User: What surface does this 63-residue minibinder cover on its target, a Peptidase A2 domain-containing protein from the Terrabacteria group?

Target: MGVFNWPIRLESMDGQQSLEIEALVDTGASYTVVPTRLLSDLGVSPMDKIGLVLADGRPVEYNIGEARATIDGRSIPTLVVFGDDNARALLGAYTLEGLRLAVDPTHGRLIPAPHAWA

Starting binder: DRFDFRRPPSFDVPDGFWQLVRLRRRDGDRDRYRYIAYYVDRRGRVHVYRSAEPFRRAELRPR

Predicted structure:
């Protein structure tokens, strides 16, 4: 089982705005990606750039910012990529690891993940 | 028949996909909500619909 939608809340770091959306859970994505227009509506500002390599090998730069992600009552600041406006909102591995959540691909859901090693 | 914006859905349709969003802004001691329906068609074109109230299902498809 692969990709499934899951509800998330993103908040601006000052707490003045939040948005609720179902993001696509895709363990092949390192970063959480949100359409730029939605991040602008949330009031997130670009803070840096990141180089990514597309599937065809082309390098591209995307803006990144910071938002607070909340999933199932767990919350963490996370980097968000300013995605193309036609992209799906994606929930990436860095955000999942920070929330200590893992994918249950058999049932298409997020489940708690322990930190295994100290 | 309105969407439940406590969990605004994202879903596929034959001609593209929708991402429904609830936006909250703090306004003094209360919250203001706005609703966004974000549609991407098969050609990658983006259509954005905004509302002060939750969308009805009939509003999000052609008649």
């Amino acid at each position: 089982m692969g990709v499934f939608n899951w509800p998330i809340r993103l908040e601006s770091m000052d707490g003045q705005q939040s948005l609720e959306i179902e993001a696509l859970v895709d363990t092949g994505a390192s970063y959480t990606v949100v359409p730029t227009r939605l991040l602008s509506d949330l009031g997130v500002s670009p803070m840096d750039k990141i180089g990514l390599v597309l599937a065809d090998g082309r390098p591209v730069e995307y803006n990144i910012g910071e938002a607070r992600a909340t999933i199932d009552g767990r919350s963490i600041p996370t980097l968000v990529v300013f995605g193309d406006d036609n992209a799906r909102a994606l929930l990436g591995a860095y955000t999942l690891e920070g929330l200590r959540l893992a994918v249950d691909p058999t049932h298409g859901r997020l489940i708690p993940a322990p930190h295994a090693w100290a | 028949d309105r969407f439940d914006f406590r969990r605004p859905p994202s879903f596929d349709v034959p001609d593209g996909f929708w991402q429904l969003v609830r936006l909250r802004r703090r306004d003094g001691d209360r919250d203001r909500y706005r609703y966004i329906a974000y549609y991407v068609d098969r050609r990658g074109r983006v259509h954005v619909y905004r509302s002060a109230e939750p969308f009805r299902r009939a509003e999000l498809r052609p008649r």

Model: It covers the target strand from Gln17 to Glu22, the nearby Asn5 and Pro7, a helix bearing Arg37, Leu38 and Asp41, and the loop from Asp85 to Ala89. The binder's second strand pairs with that target strand through backbone hydrogen bonds, while its third and fourth strands meet the helix and loop. All structures and binding changes here are computed predictions, not measurements. Each mutant is compared with the baseline, the best binder so far.

User: Binder Leu20, in the second strand, only grazes target Glu20 and Ile21. Would swapping the baseline for the L20Y mutant improve our hit?

Model: No, it is a predicted setback. The mutant cannot be placed reliably on the target, and leucine's marginal contacts do not explain why.

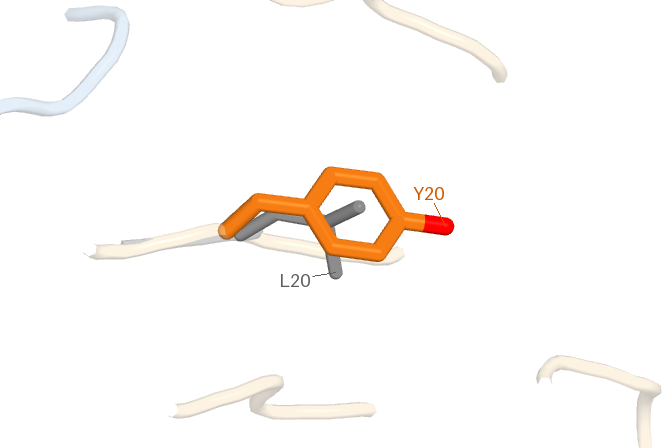
L20Y, with the old side chain gray and the new one orange; target residues, blue in the close-ups, are too distant to appear here. In every panel, a dashed line is a polar contact in that particular model; the description keeps to bonds found in a majority of the models.

User: Pro8, in a binder loop, rests against target Glu20. Would P8D likely compromise the binder's hold?

Model: Yes, the predicted hold weakens. Asp8 finds no lasting partner, and hydrogen bonds rearrange around binder Ser10, Gln19 and Tyr38. Proline's rigidity may help position this loop.

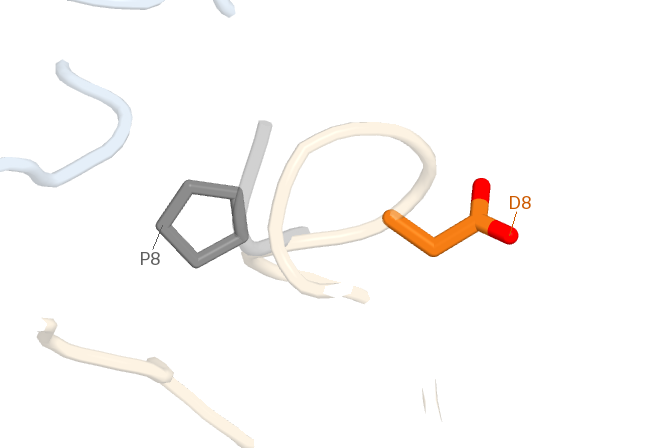
P8D, with the old binder laid onto the new pose and no target residue near enough to draw.

User: Besides Pro8 on target Glu20, binder Phe17 lies against target Arg88, and binder Arg26 pairs backbones with target Gln16. Would P8F, F17R and R26N be worth keeping?

Model: No, predicted binding declines sharply, with no dependable placement. An arginine facing target Arg88 could be repelled, but the mutations' effects cannot be separated.

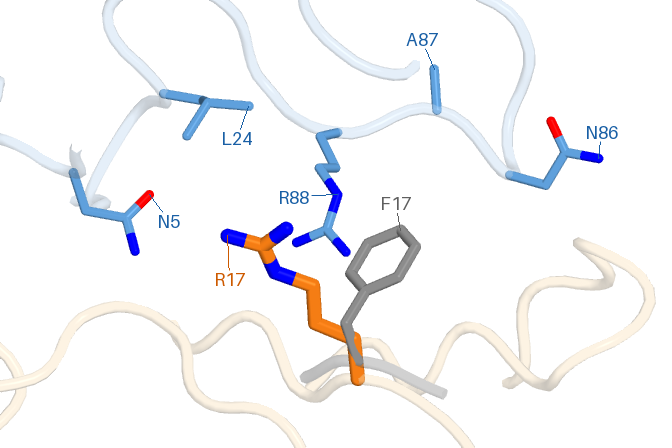
F17R laid onto the baseline pose, near target Asn86, Ala87 and Arg88.

User: Asp12, in the binder's first strand, forms a salt bridge with target Arg88. Would switching to D12P improve our hit?

Model: No, the prediction is a setback, and the binding geometry is uncertain. Proline removes the negative charge and a backbone hydrogen-bond donor, so it may cost both the bridge and the strand's regular shape.

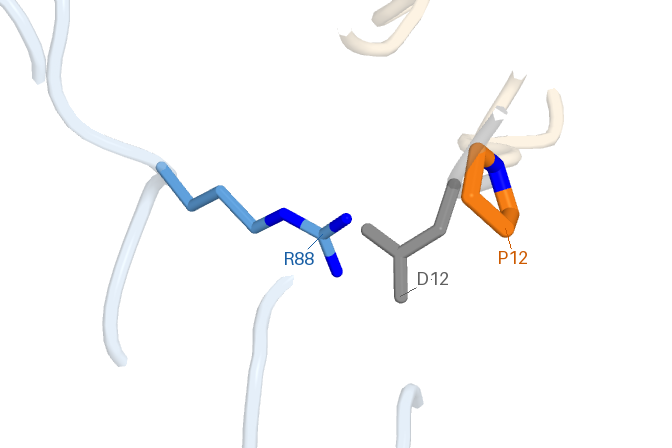
D12P beside target Arg88.

User: Binder Pro8 meets target Glu20, binder Ser10 hydrogen-bonds to target Asn5 and Glu22, and binder Leu20 skims the target strand. Would P8K, S10K and L20V compromise the hold?

Model: Yes, a looser hold is expected, and no clear arrangement emerges. Lysines might seem suited to the target's glutamates, but any attraction apparently fails to offset what this combination disturbs.

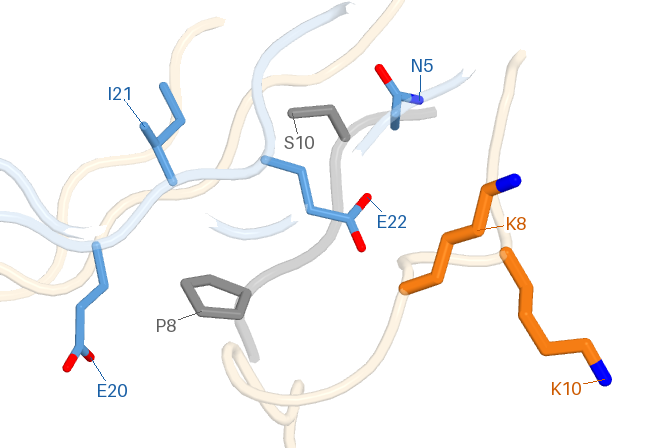
S10K and P8K laid onto the baseline pose, near target Asn5, Glu20 and Glu22.

User: Binder Phe17, in the second strand, leans on target Arg88. If F17I alone were adopted, would it be worth keeping?

Model: No, computed binding falls steeply, leaving no trustworthy pose. Isoleucine is still hydrophobic, which suggests that this position needs more, perhaps a flat aromatic face for the arginine to lie against.

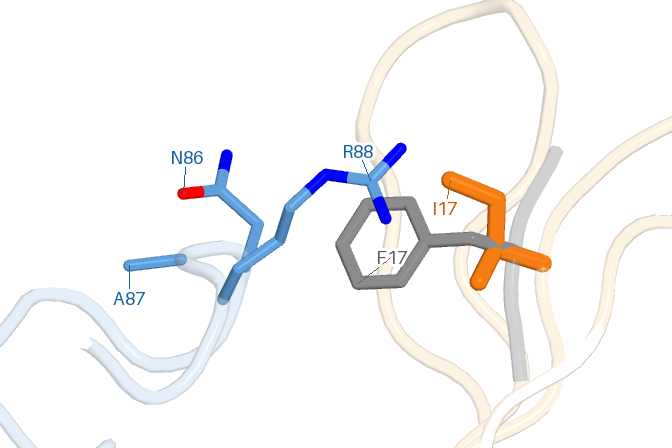
F17I laid onto the baseline pose, beside target Asn86, Ala87 and Arg88.

User: Binder Asp12 bridges to target Arg88, binder Arg26 pairs with target Gln16, and binder Val48, in the fourth strand, touches target Arg37. Would D12Q, R26H and V48G improve on the baseline?

Model: No, they are a large predicted setback, with no settled pose. Losing the charge pair could contribute, as could putting flexible glycine in a strand, though neither is isolated.

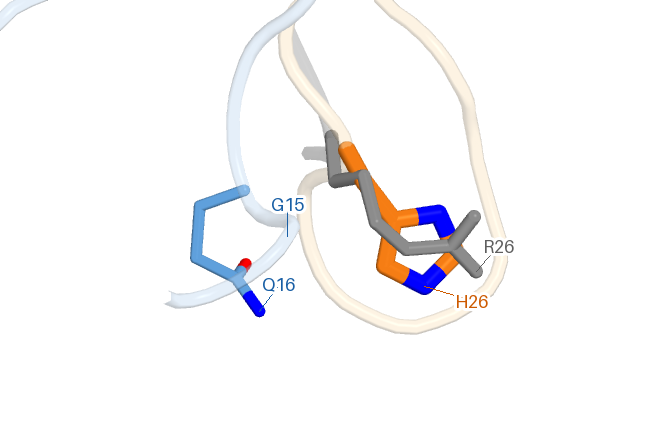
R26H beside target Gly15 and Gln16.

User: Binder Phe17 contacts target Arg88, binder Leu20 brushes the target strand, and binder Arg25 lies along and hydrogen-bonds to target Gln17. Would F17E, L20V and R25L compromise the hold?

Model: Yes, the modelled hold weakens, and the new contacts are unresolved. Glutamate could in principle pair with target Arg88, but in this combination it does not seem to make up for the lost ring and hydrogen bond.

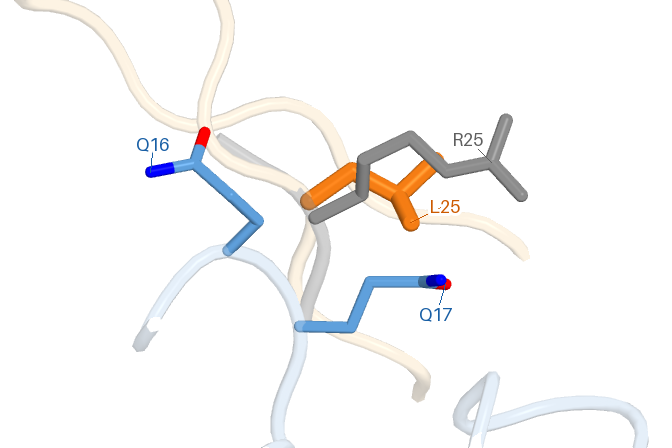
R25L beside target Gln16 and Gln17.

User: Binder Asp12 pairs with target Arg88. Binder Gln19 touches target Ile21 and Arg88 and bonds to that loop's backbone, while binder Leu23 meets target Leu19 and Asp41. Would D12A, Q19E and L23R be worth adopting?

Model: No, predicted binding drops greatly, and the mutant has no reliable placement. Adding charges beside the target's hydrophobic Leu19 and Ile21 may be costly, on top of losing the salt bridge.

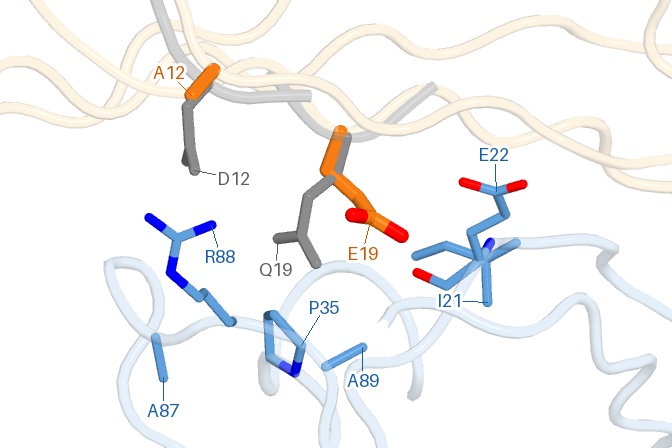
Q19E and D12A laid onto the baseline pose, near target Ile21, Ala87, Arg88 and Ala89.

User: Binder Phe17 sits on target Arg88. Binder Arg22 and Arg24 pair backbones with target Glu20 and Ser18, adding a salt bridge and a hydrogen bond respectively. Would F17I, R22W and R24E improve our hit?

Model: No, a setback is predicted, without a clear binding mode. F17I is unfavorable alone and could account for it, so this says little about the other mutations.

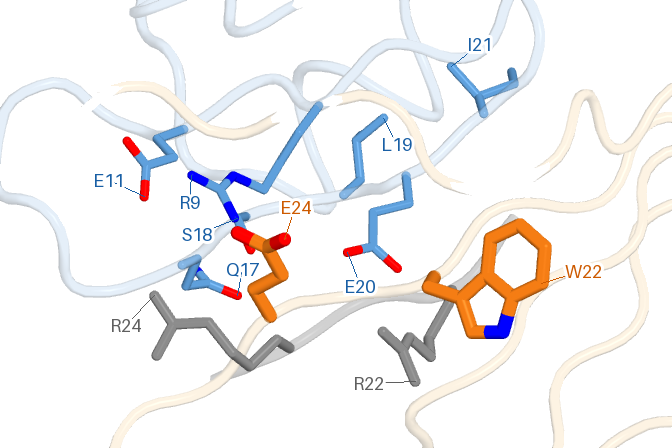
R24E and R22W laid onto the baseline pose, near target Glu11, Ser18 and Glu20.

User: Binder Phe17 meets target Arg88. In the binder's third strand, Tyr38 lies against target Arg37, Leu38 and Asp85, bonding to the Asp85 backbone, while its neighbor Tyr39 has no stable contact. Would F17W, Y38T and Y39F compromise the hold?

Model: Unlikely; the predicted hold tightens greatly, and this mutant becomes the baseline. Trp17 covers target Ala87 as well as Arg88, Thr38 hydrogen-bonds to target Arg37, and Phe39 still has no steady partner. Binder Gln19 trades a bond to the backbone of target Ala87 for one to that of Glu22, and binder Ser10 loses some hydrogen bonding. A broader ring and a small, strand-favoring threonine plausibly fit better, but no single mutation can take the credit.

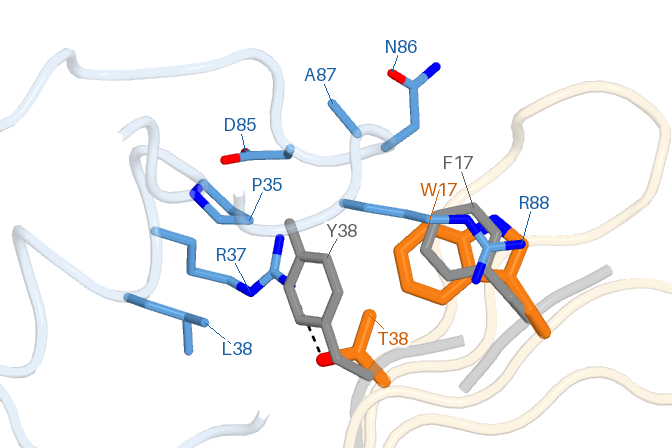
Y38T and F17W with target Arg37, Leu38, Asp85, Ala87 and Arg88.

User: Binder loop residue Pro9 just reaches target Glu22. Would P9K be worth keeping on this baseline?

Model: No, predicted binding declines. Lys9 also only grazes target Glu22 and forms no salt bridge, so the loop may give up rigidity for nothing.

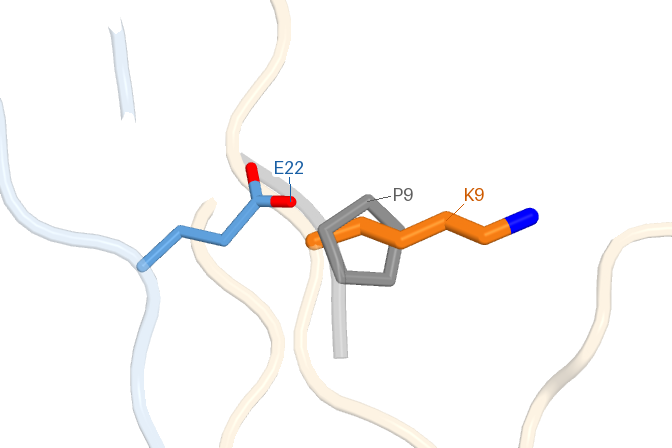
P9K beside target Glu22.

User: Binder Arg6 brushes target Glu20, binder Pro8 rests on it, and binder Asp12 bridges to target Arg88. Would swapping in R6N, P8F and D12A improve our hit?

Model: No, it is a computed setback. Asn6 and Ala12 have no lasting contacts, and Phe8 only skims target Glu20 and Glu22. Binder Leu23 gains contact with target Leu19, but the lost bridge and looser loop packing probably outweigh that.

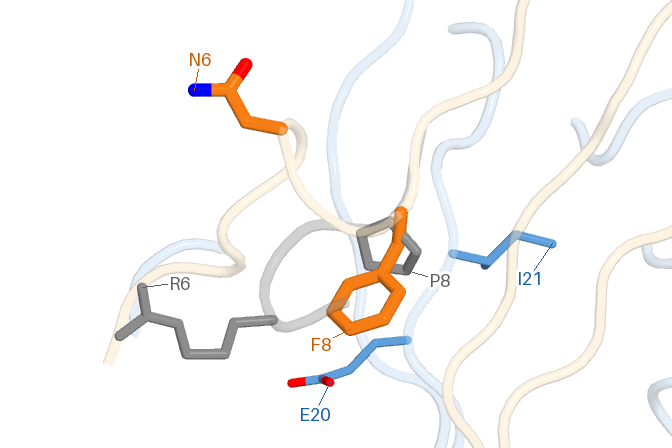
P8F and R6N near target Glu20 and Ile21.

User: Binder Ser10 bonds through its backbone to target Glu22. Binder Arg24 pairs with target Ser18 and forms a salt bridge with target Glu11, and binder Arg25 lies on target Gln17. Would S10R, R24P and R25Y compromise the hold?

Model: Yes, severely in the prediction, and no credible pose remains. Proline lacks the backbone NH used in strand pairing, making R24P a reasonable but unproven suspect.

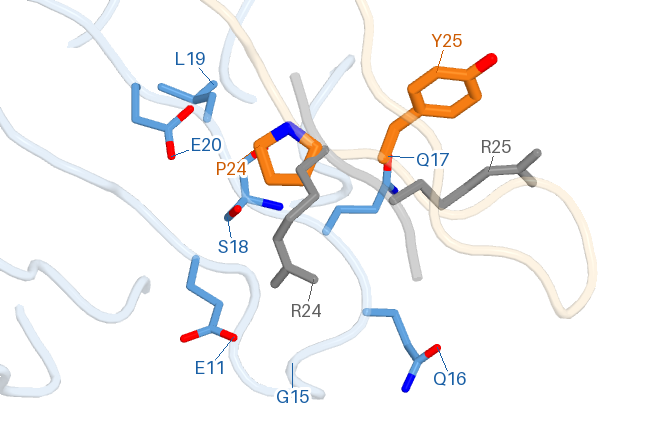
R24P and R25Y laid onto the baseline pose, near target Glu11, Gln17 and Ser18.

User: Binder Asp12 pairs with target Arg88, binder Leu23 touches target Asp41, and binder Val46, in the fourth strand, sits against target Asp85 and Asn86. Would D12E, L23S and V46N be worth keeping?

Model: No, binding is expected to decline. Glu12 keeps the salt bridge, and Asn46 bonds to the backbone of target Asp85 while touching Asn86. Ser23, however, hardly reaches target Ser18 and Leu19. Lost hydrophobic bulk may matter more than the added hydrogen bonding.

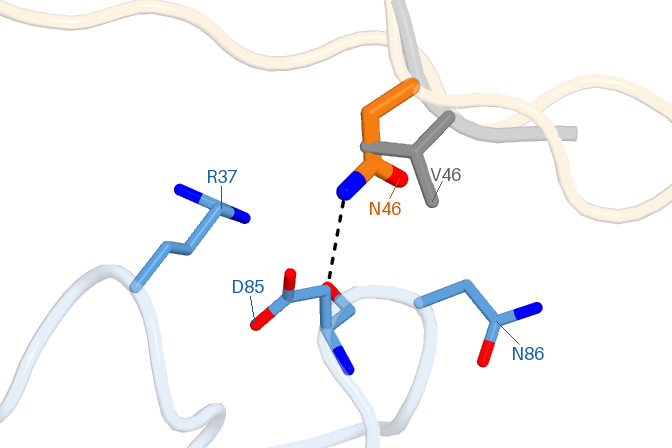
V46N with target Arg37, Asp85 and Asn86.

User: Binder loop residue Phe5 lightly touches target Glu20. Would swapping the baseline for the F5W mutant improve our hit?

Model: Yes, it is a predicted improvement and becomes the baseline. Trp5 still only grazes target Glu20, while binder Leu23 gains packing against target Leu19. The effect may be indirect, since the tryptophan's own contacts do not explain it.

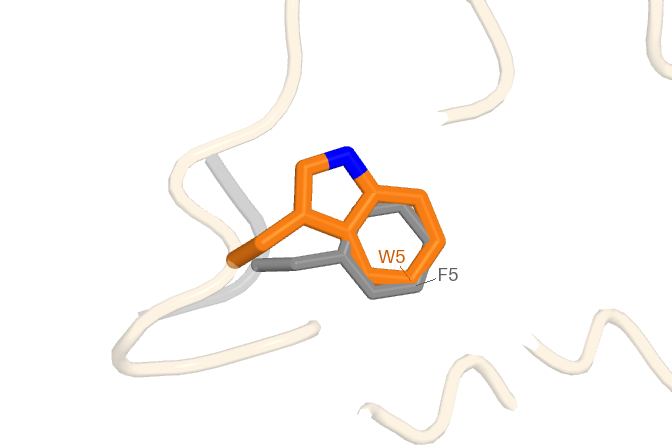
F5W, with no target residue close enough to draw.

User: Which design comes out best overall?

Model: The one carrying F5W, F17W, Y38T and Y39F. It is predicted to bind far better than the start, with a confidently modelled interface.

Final binder: DRFDWRRPPSFDVPDGWWQLVRLRRRDGDRDRYRYIATFVDRRGRVHVYRSAEPFRRAELRPR

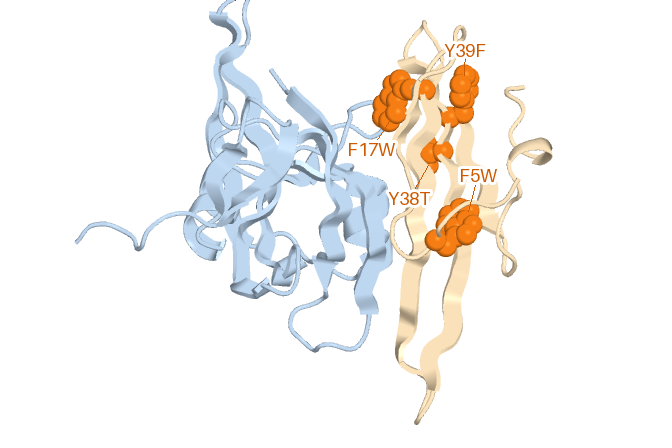
The whole final complex, with the target pale blue, the binder pale orange and the mutated side chains as orange spheres.

User: What does this target want from a binder?

Model: The predictions favor an intact strand pairing, with binder Arg22, Arg24 and Arg26 bonded to the backbone of target Glu20, Ser18 and Gln16. Beside it, they favor uncharged side chains: binder Gln19 and the hydrophobic Val21 and Leu23 cover target Leu19, Ile21 and Leu38.

At target Arg88, they favor an acidic residue at binder position 12 and a large aromatic at 17. Binder Val40, Val46 and Val48 pack against the target's loop and helix, where binder Thr38 bonds to target Arg37 and binder Arg50 pairs with target Asp41. In the binder, Trp17, Thr38 and Phe39 are supported as a set, and Trp5 on its own.

The single mutations argue against isoleucine at binder position 17, tyrosine at 20, proline at 12, and trading Pro8 for aspartate or Pro9 for lysine. Less directly, the combined mutants argue against proline in the pairing strand, a charge at 19, or a polar residue at 23.